# Nanobody mutations against a Bacillales NUDIX domain-containing protein

The target is a NUDIX domain-containing protein from Bacillales: MSNYIQTLRNLIGNQTLLTVGCGAIIEDDKGRILLQQRTDHSEWGIPGGLLELGETFEETVKREVCEETGLTLEDLNLFGIYSGKNGFAEYENGDKVYSVQVIFFTKNSLGI

The starting nanobody, numbered sequentially along its chain, is: EVQLVESGGGLVQAGGSLRLSCVASGINIENNLMAWYRQPPGNERDWVATILRSSTNYADSVKGRFTVSRDNAKNTLYLQMNSLEPEDTATYYCWDLLNRIWGQGTLVTVSS

Structure prediction before any mutation:
């Protein structure tokens, strides 16, 4: 897999990138939603990651969720698409993004 | 402007109850992944509860005592807190997780 985002950073430095993030709201059989703690301010978020070249949104979320949680997702349904100024982020290394977020919903994960 | 405004905090004796409100403006929270967080004095924010439609999650420390709910007609998120303990003393924040919007917080103090 090429390092597409890293290649773009090598070309443009810390200038703002437009990216596509894909995430999943995962509900278990008890009605609980899986959250992962973020690194700062004890914030919690849904699992997911960035779209890579050639992937569908579903492939991206399945890959990222498996890597982060070990769960194998099934029966993904589009929950919503989010854009605009609240998608802005600046990372500790100075990299800036605006992320369009494509969010899926699913139940009955098959992971451990 | 998009805002979340918490209210209903105050001083209460251990064993008592409070209901917190979070009124949203500029966004519709009906189908949003909403949460309550709390920040005890001198500590990091801790997750308390999450709601999406009819699905709810609770931190173990509040399960059975706290109930999160939503009134879609009033665009308002609630946290009913029963059997309060001194350890529940914190500033309580509502959070729109997908739109990444925090409220300003409301202080709850539980005396022994």
């Amino acid at each position: 897999m090429s390092n597409y985002i890293q290649t773009l950073r090598n070309l443009i430095g810390n200038q703002t990138l437009l990216t596509v993030g894909c995430g999943a709201i995962i509900e278990d059989d008890k009605g609980r939603i899986l959250l992962q703690q973020r690194t700062d301010h004890s914030e919690w978020g849904i699992p997911g990651g960035l779209l890579e070249l050639g992937e569908t949104f579903e492939e991206t979320v399945k890959r990222e969720v498996c890597e982060e949680t070990g769960l194998t997702l099934e029966d993904l349904n589009l929950f919503g698409i989010y854009s605009g100024k609240n998608g802005f982020a600046e990372y500790e290394n100075g990299d800036k993004v605006y992320s369009v977020q494509v969010i899926f919903f699913t139940k009955n994960s098959l992971g451990i | 402007e998009v805002q979340l405004v918490e209210s209903g905090g105050g001083l209460v004796q251990a064993g008592g109850s409070l209901r917190l409100s979070c009124v949203a403006s500029g966004i519709n929270i009906e189908n949003n992944l909403m949460a309550w967080y709390r920040q005890p004095p001198g500590n990091e924010r801790d997750w308390v509860a999450t709601i999406l439609r009819s699905s709810t999650n609770y931190a173990d420390s509040v399960k059975g005592r706290f109930t999160v709910s939503r009134d879609n007609a009033k665009n308002t998120l609630y946290l009913q807190m029963n059997s309060l303990e001194p350890e529940d003393t914190a500033t309580y924040y509502c959070w729109d997780l997908l739109n990444r919007i925090w409220g300003q917080g409301t202080l709850v103090t539980v005396s022994s």

All structures and effects described here are computed predictions, not measurements, and real binding may differ.

## Round 1

Binder Leu33, in CDR1, grazes the target's Ile46 and is mutated to Thr. The predicted interaction suffers, so the starting sequence remains the working design. The variant cannot be placed reliably on the target; a smaller, polar side chain may cover Ile46 less well.

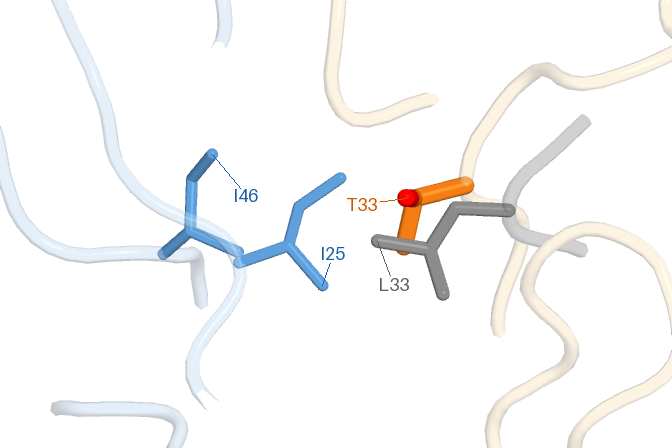
Leu33 to Thr, with the old side chain gray, the new one orange, and target Ile25 and Ile46 blue. Dashes in these pictures mark polar contacts in a single prediction; the description keeps to bonds found in a majority of the models.

## Round 2

Asn57 to Val is paired with Ile101 to Asn. Binder Asn57, in CDR2, rests against target Arg32 and hydrogen-bonds to the backbone of target Ile33, while Ile101, in CDR3, brushes target Asn86. The pair is predicted to harm binding and is dropped. Its binding geometry is uncertain. Valine's side chain cannot hydrogen-bond, but either mutation could be responsible.

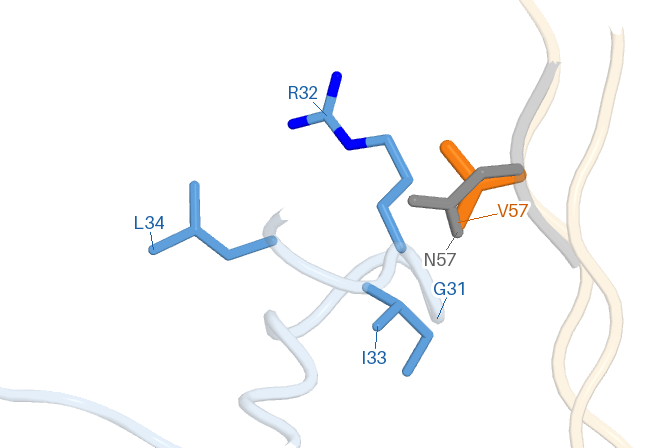
Asn57 to Val, overlaid on the earlier pose beside target Arg32 and Ile33.

## Round 3

Asn57 to Phe replaces the same binder amide, beside target Arg32 and Ile33, with an aromatic ring. This is expected to lower affinity and is not kept. No dependable complex emerges, perhaps because a rigid, nonpolar ring is a poor partner for backbone polar groups.

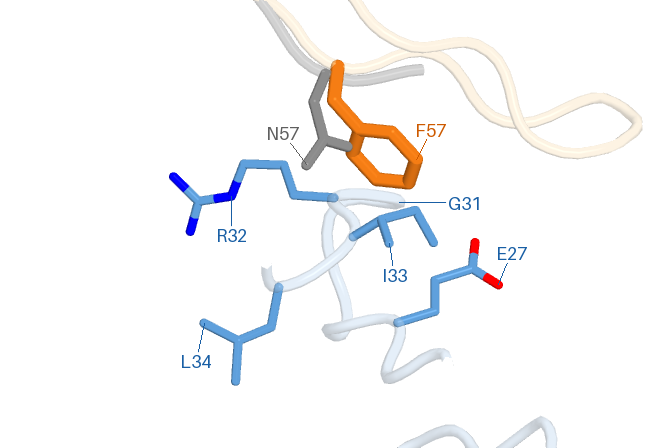
Asn57 to Phe, overlaid on the earlier pose near target Glu27, Arg32 and Ile33.

## Round 4

This round combines Ser55 to Gly in CDR2 with Leu98 to Phe in CDR3. The serine hydrogen-bonds to target Glu27 and touches Ile33; the leucine nestles against target Phe79, Tyr82 and Ile103. Predicted affinity worsens, and both are discarded. With the new contacts unresolved, a loosened loop and a crowded hydrophobic patch are both possible causes.

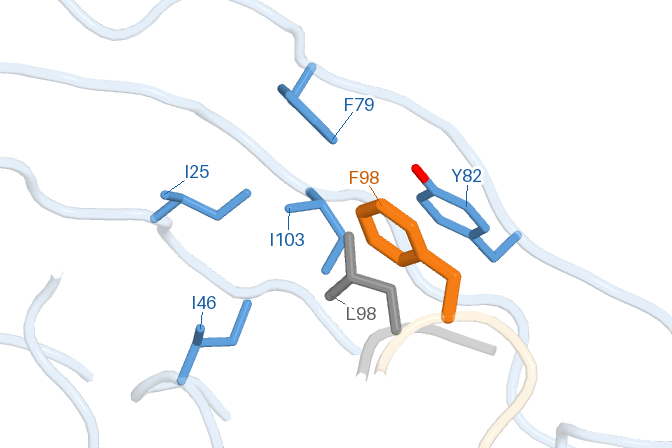
Leu98 to Phe, superimposed on the earlier pose among target Phe79, Tyr82 and Ile103.

## Round 5

Leu52 to Tyr alters a CDR2 residue lying against the target's Ile25, Phe79 and Phe105. Carrying it, the binder is predicted to attach less firmly, so leucine stays. The variant has no trustworthy orientation. Tyrosine's hydroxyl may be costly to bury among these nonpolar strand residues.

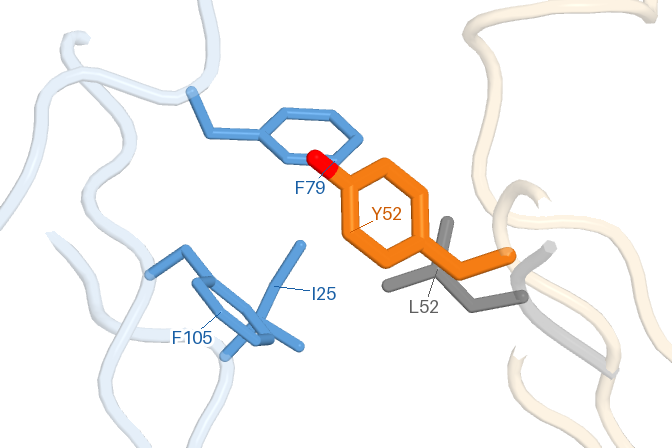
Leu52 to Tyr beside target Ile25, Phe79 and Phe105.

## Round 6

Asn31 to Phe in CDR1 accompanies Thr56 to Asn in CDR2. The original asparagine just reaches target Phe79, and the threonine skims target Gly31 and Arg32. Introducing both lowers the computed affinity, and neither is retained. The binder's placement becomes unclear, which such faint original contacts do not explain.

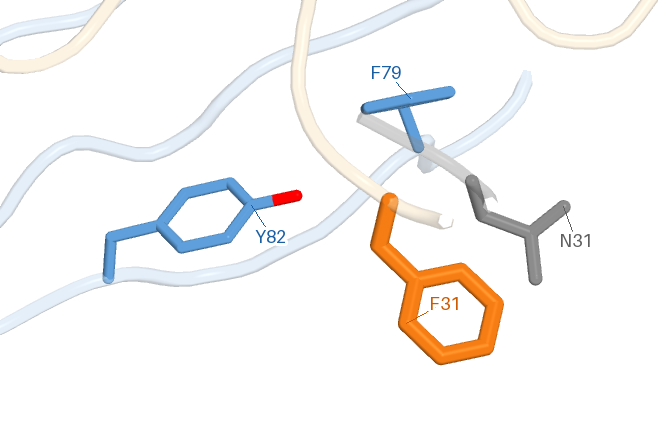
Asn31 to Phe near target Phe79 and Tyr82.

## Round 7

Leu33 to Tyr is combined with Arg100 to Glu. Binder Leu33 lightly meets target Ile46, while Arg100, in CDR3, skirts the target's Asn86 through Ala89 and Gln101. The modelled interaction suffers, and the working design stands. No reliable arrangement is found; added bulk at one position or reversed charge at the other could be the cause.

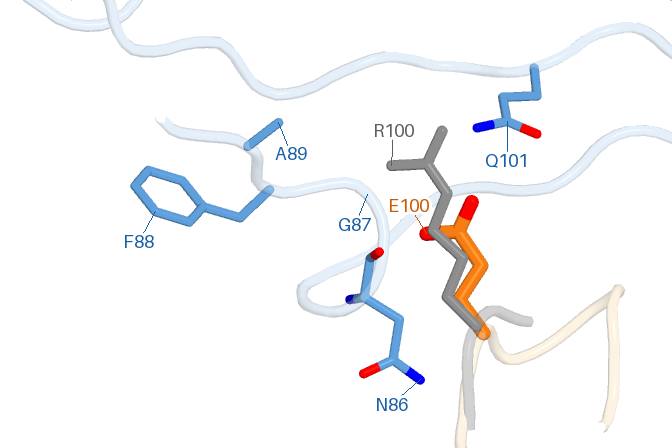
Arg100 to Glu, overlaid on the earlier pose near target Asn86, Phe88 and Gln101.

## Round 8

Ser55 to Asn changes the binder residue that hydrogen-bonds to target Glu27 and leans on Ile33. For predicted binding, the mutation is harmful, and it is set aside. Its contacts cannot be assigned with confidence, though the larger amide may fit poorly where a compact hydroxyl sits.

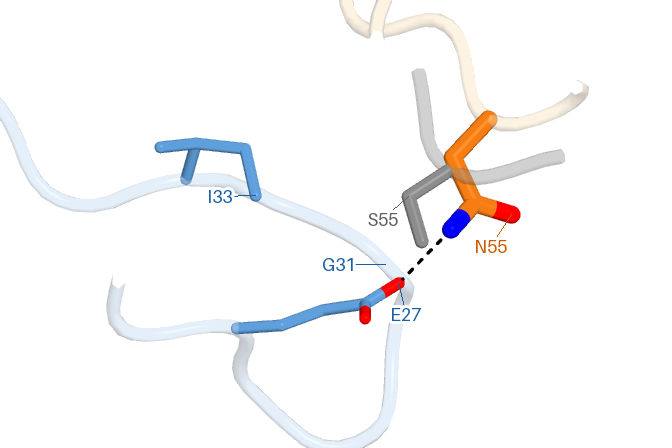
Ser55 to Asn with target Glu27, Gly31 and Ile33.

## Round 9

Asn57 to Tyr revisits the binder's contact with target Arg32 and the Ile33 backbone. It is expected to lower affinity and is rejected. The complex is again poorly defined. Tyrosine can hydrogen-bond, but its ring probably holds the hydroxyl too far out to substitute for an amide.

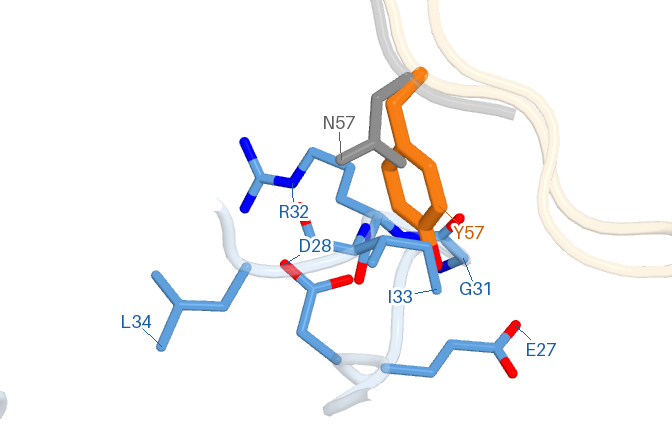
Asn57 to Tyr, superimposed on the earlier pose near target Glu27, Arg32 and Ile33.

## Round 10

Binder Arg100, in glancing contact with the target's Asn86 through Ala89 and Gln101, is mutated to Tyr. Computed affinity worsens, so arginine remains. The prediction settles on no clear binding mode. A flexible, positively charged side chain may suit this margin better than a ring.

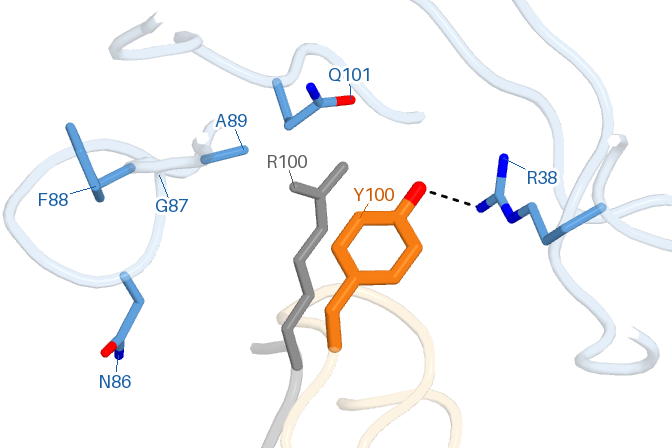
Arg100 to Tyr near target Arg38, Asn86, Phe88 and Gln101.

## Round 11

Arg53 to Phe affects a CDR2 residue that only grazes target Phe79. With it, the binder is expected to attach less firmly, and it is dropped. The structure is too uncertain to show why, but a neighbouring aromatic ring evidently does not guarantee a gain from adding another.

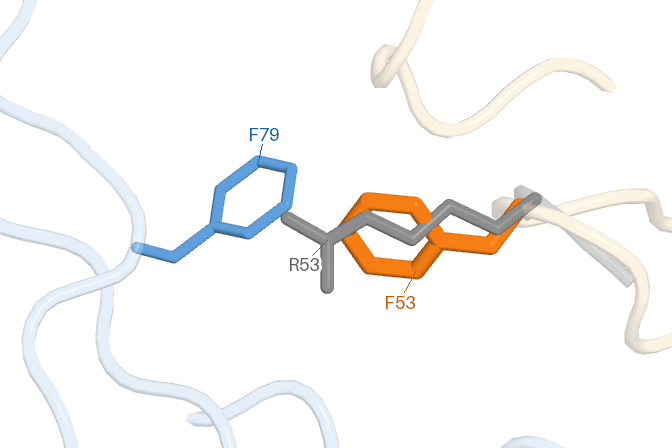
Arg53 to Phe beside target Phe79.

## Round 12

Asn57 to Gln adds a methylene to the binder side chain that meets target Arg32 and the Ile33 backbone. Introducing it raises predicted affinity, and the variant becomes the working design.

Gln57 preserves the backbone hydrogen bond and the Arg32 contact, and now also lies against Ile33. Elsewhere, binder Leu98 gains contact with target Ile46, while binder Trp47 loses target Leu35. Unlike valine or the aromatics, glutamine retains an amide, and its extra reach plausibly adds packing without sacrificing the polar bond.

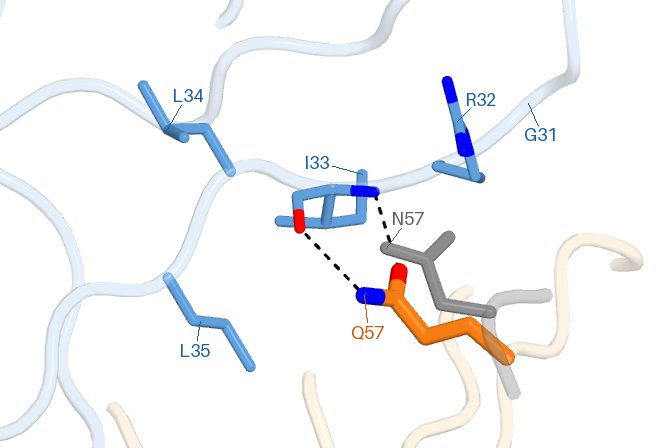
Asn57 to Gln alongside target Arg32, Ile33 and Leu35.

## Round 13

Arg100 to Phe replaces a binder residue that now brushes target Asn86 and Gln101. The predicted interaction suffers, and the mutation is not carried forward. No convincing pose results. Glutamate, tyrosine and phenylalanine all remove the positive charge, which may matter despite arginine's sparse contacts.

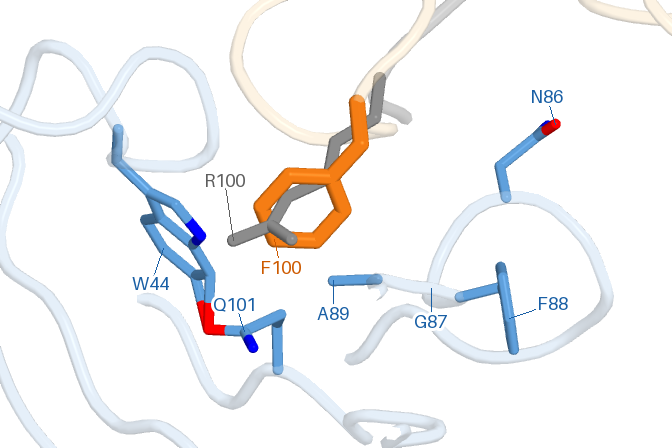
Arg100 to Phe near target Trp44, Asn86, Phe88 and Gln101.

## Round 14

Arg53 to Met and Asn99 to Met are made together. Binder Arg53 lightly touches target Phe79 and Phe105, and Asn99, in CDR3, rests on target Tyr82. The pair is predicted to be severely harmful to binding and is discarded. The new contacts are indeterminate. Both mutations trade polar groups for hydrophobic ones, possibly at water-exposed sites, but their effects cannot be separated.

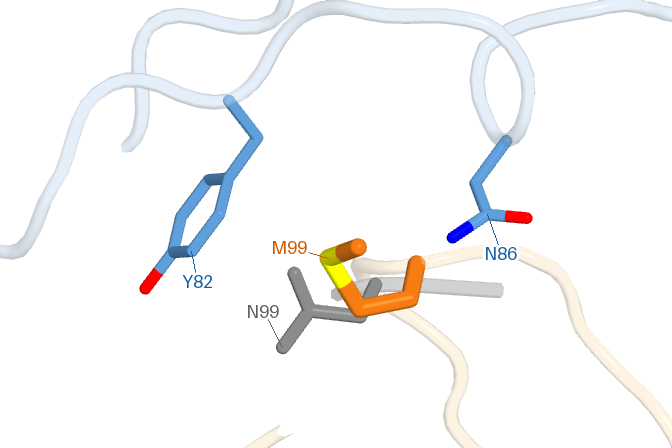
Asn99 to Met beside target Tyr82 and Asn86.

## Round 15

Leu52 to Phe enlarges the binder residue now seated against target Ile25, Ile33 and Phe79. It is expected to raise affinity and joins Gln57 in the working design.

The ring keeps those partners and also reaches target Phe105. It probably fills the hydrophobic patch more fully than leucine, without tyrosine's hydroxyl to bury. Binder Thr50 gains contact with target Leu35. The improvement comes despite binder Ser55 losing its hydrogen bond to target Glu27, and binder Tyr37 and Leu98 losing their packing against target Trp44 and Ile46, respectively.

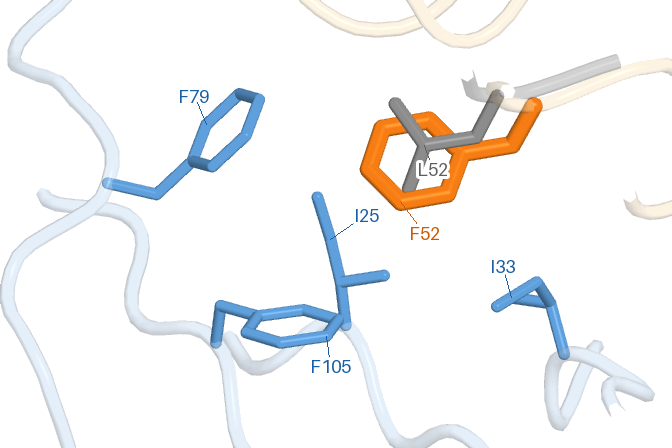
Leu52 to Phe among target Ile25, Ile33, Phe79 and Phe105.

## Round 16

Binder Ile101, now resting against target Asn86, is mutated to Asn on its own. Modelled affinity worsens, so isoleucine is kept. The new amide does hydrogen-bond to Asn86, but a bond that competes with water may not repay the lost packing.

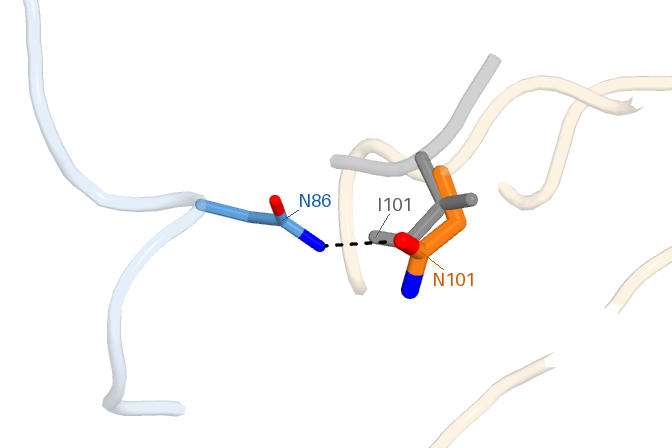
Ile101 to Asn beside target Asn86.

## Round 17

Asn99 to Gln lengthens the binder side chain lying on target Tyr82. The variant is predicted to attach about as firmly, leaving the working design unchanged. Glutamine maintains the Tyr82 contact, suggesting some tolerance of length. Binder Trp102 picks up target Glu43, while binder Arg100 ceases to pack against target Asn86.

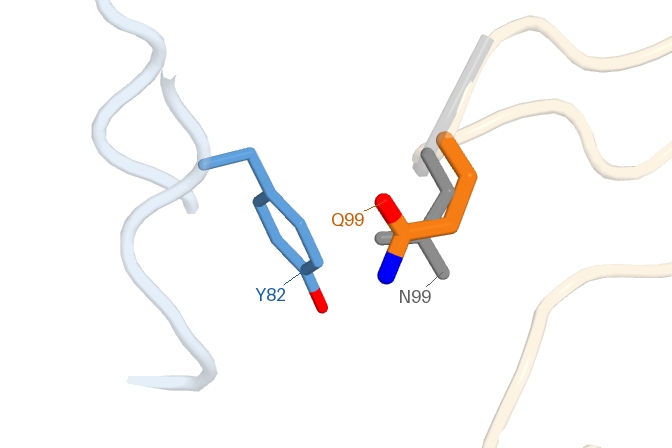
Asn99 to Gln beside target Tyr82.

## Round 18

Leu97 to Glu and Asn99 to Arg both fall in CDR3. The leucine makes marginal contact with target Trp44 and Gly45, and the asparagine sits against target Tyr82. The predicted interaction benefits, and both mutations enter the working design.

Glu97 hydrogen-bonds to the backbone of target Ile46, and Arg99 holds the Tyr82 contact. In the binder's framework, Tyr37 gains target Glu43 and Trp47 regains target Leu35. A carboxylate suits a free backbone NH in a loop, and arginine can lie favorably against an aromatic ring, so either or both may contribute.

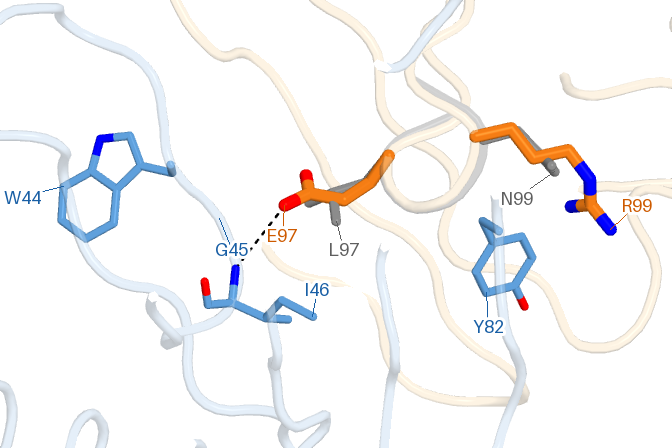
Leu97 to Glu and Asn99 to Arg with target Trp44, Gly45, Ile46 and Tyr82.

## Round 19

Asn28 to Thr and Ile29 to Leu change CDR1 residues with no persistent target contact. The pair is essentially inconsequential for predicted binding and is not adopted. Neither new residue engages the target steadily, which probably explains the result, although a salt bridge appears between binder Glu97 and target Arg38.

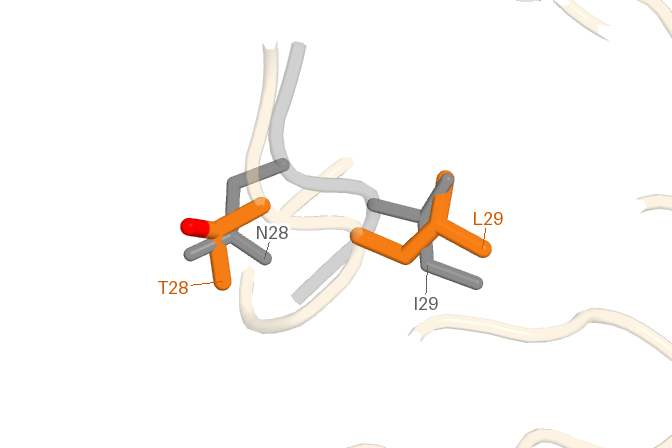
Asn28 to Thr and Ile29 to Leu, with no target residue near enough to draw.

## What the predictions favor

The best design carries Leu52 to Phe, Asn57 to Gln, Leu97 to Glu and Asn99 to Arg. It is predicted to bind far better than the start, with moderate confidence in the modelled interface.

Its sequence is: EVQLVESGGGLVQAGGSLRLSCVASGINIENNLMAWYRQPPGNERDWVATIFRSSTQYADSVKGRFTVSRDNAKNTLYLQMNSLEPEDTATYYCWDELRRIWGQGTLVTVSS

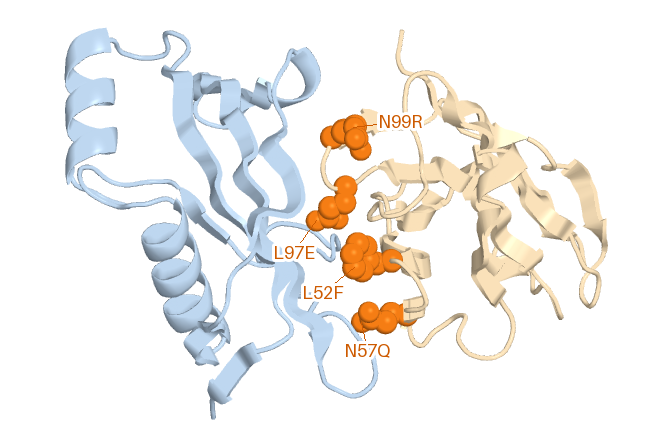
The final complex, with the target pale blue, the binder pale orange and the mutated side chains as orange spheres.

The predictions favor a binder with a hydrophobic centre: Phe52 against target Ile25, Ile33, Phe79 and Phe105, and Leu98 against target Phe79, Tyr82 and Ile103. Around it, they favor hydrogen bonds to the target's loop backbone, from binder Gln57 to Ile33, Tyr37 to Trp44 and Glu97 to Ile46, although Glu97 is assessed only alongside Arg99. Binder Trp47 and Ile101 add packing, and position 99 accommodates an amide or arginine against target Tyr82.

They disfavor, in the binder, tyrosine at position 52, aromatic rings at 53, 57 or 100, threonine at 33, and asparagine at 55 or 101. Overall, the favored pattern is full nonpolar cover over the target's strands, with hydrogen bonds that supplement packing without replacing it.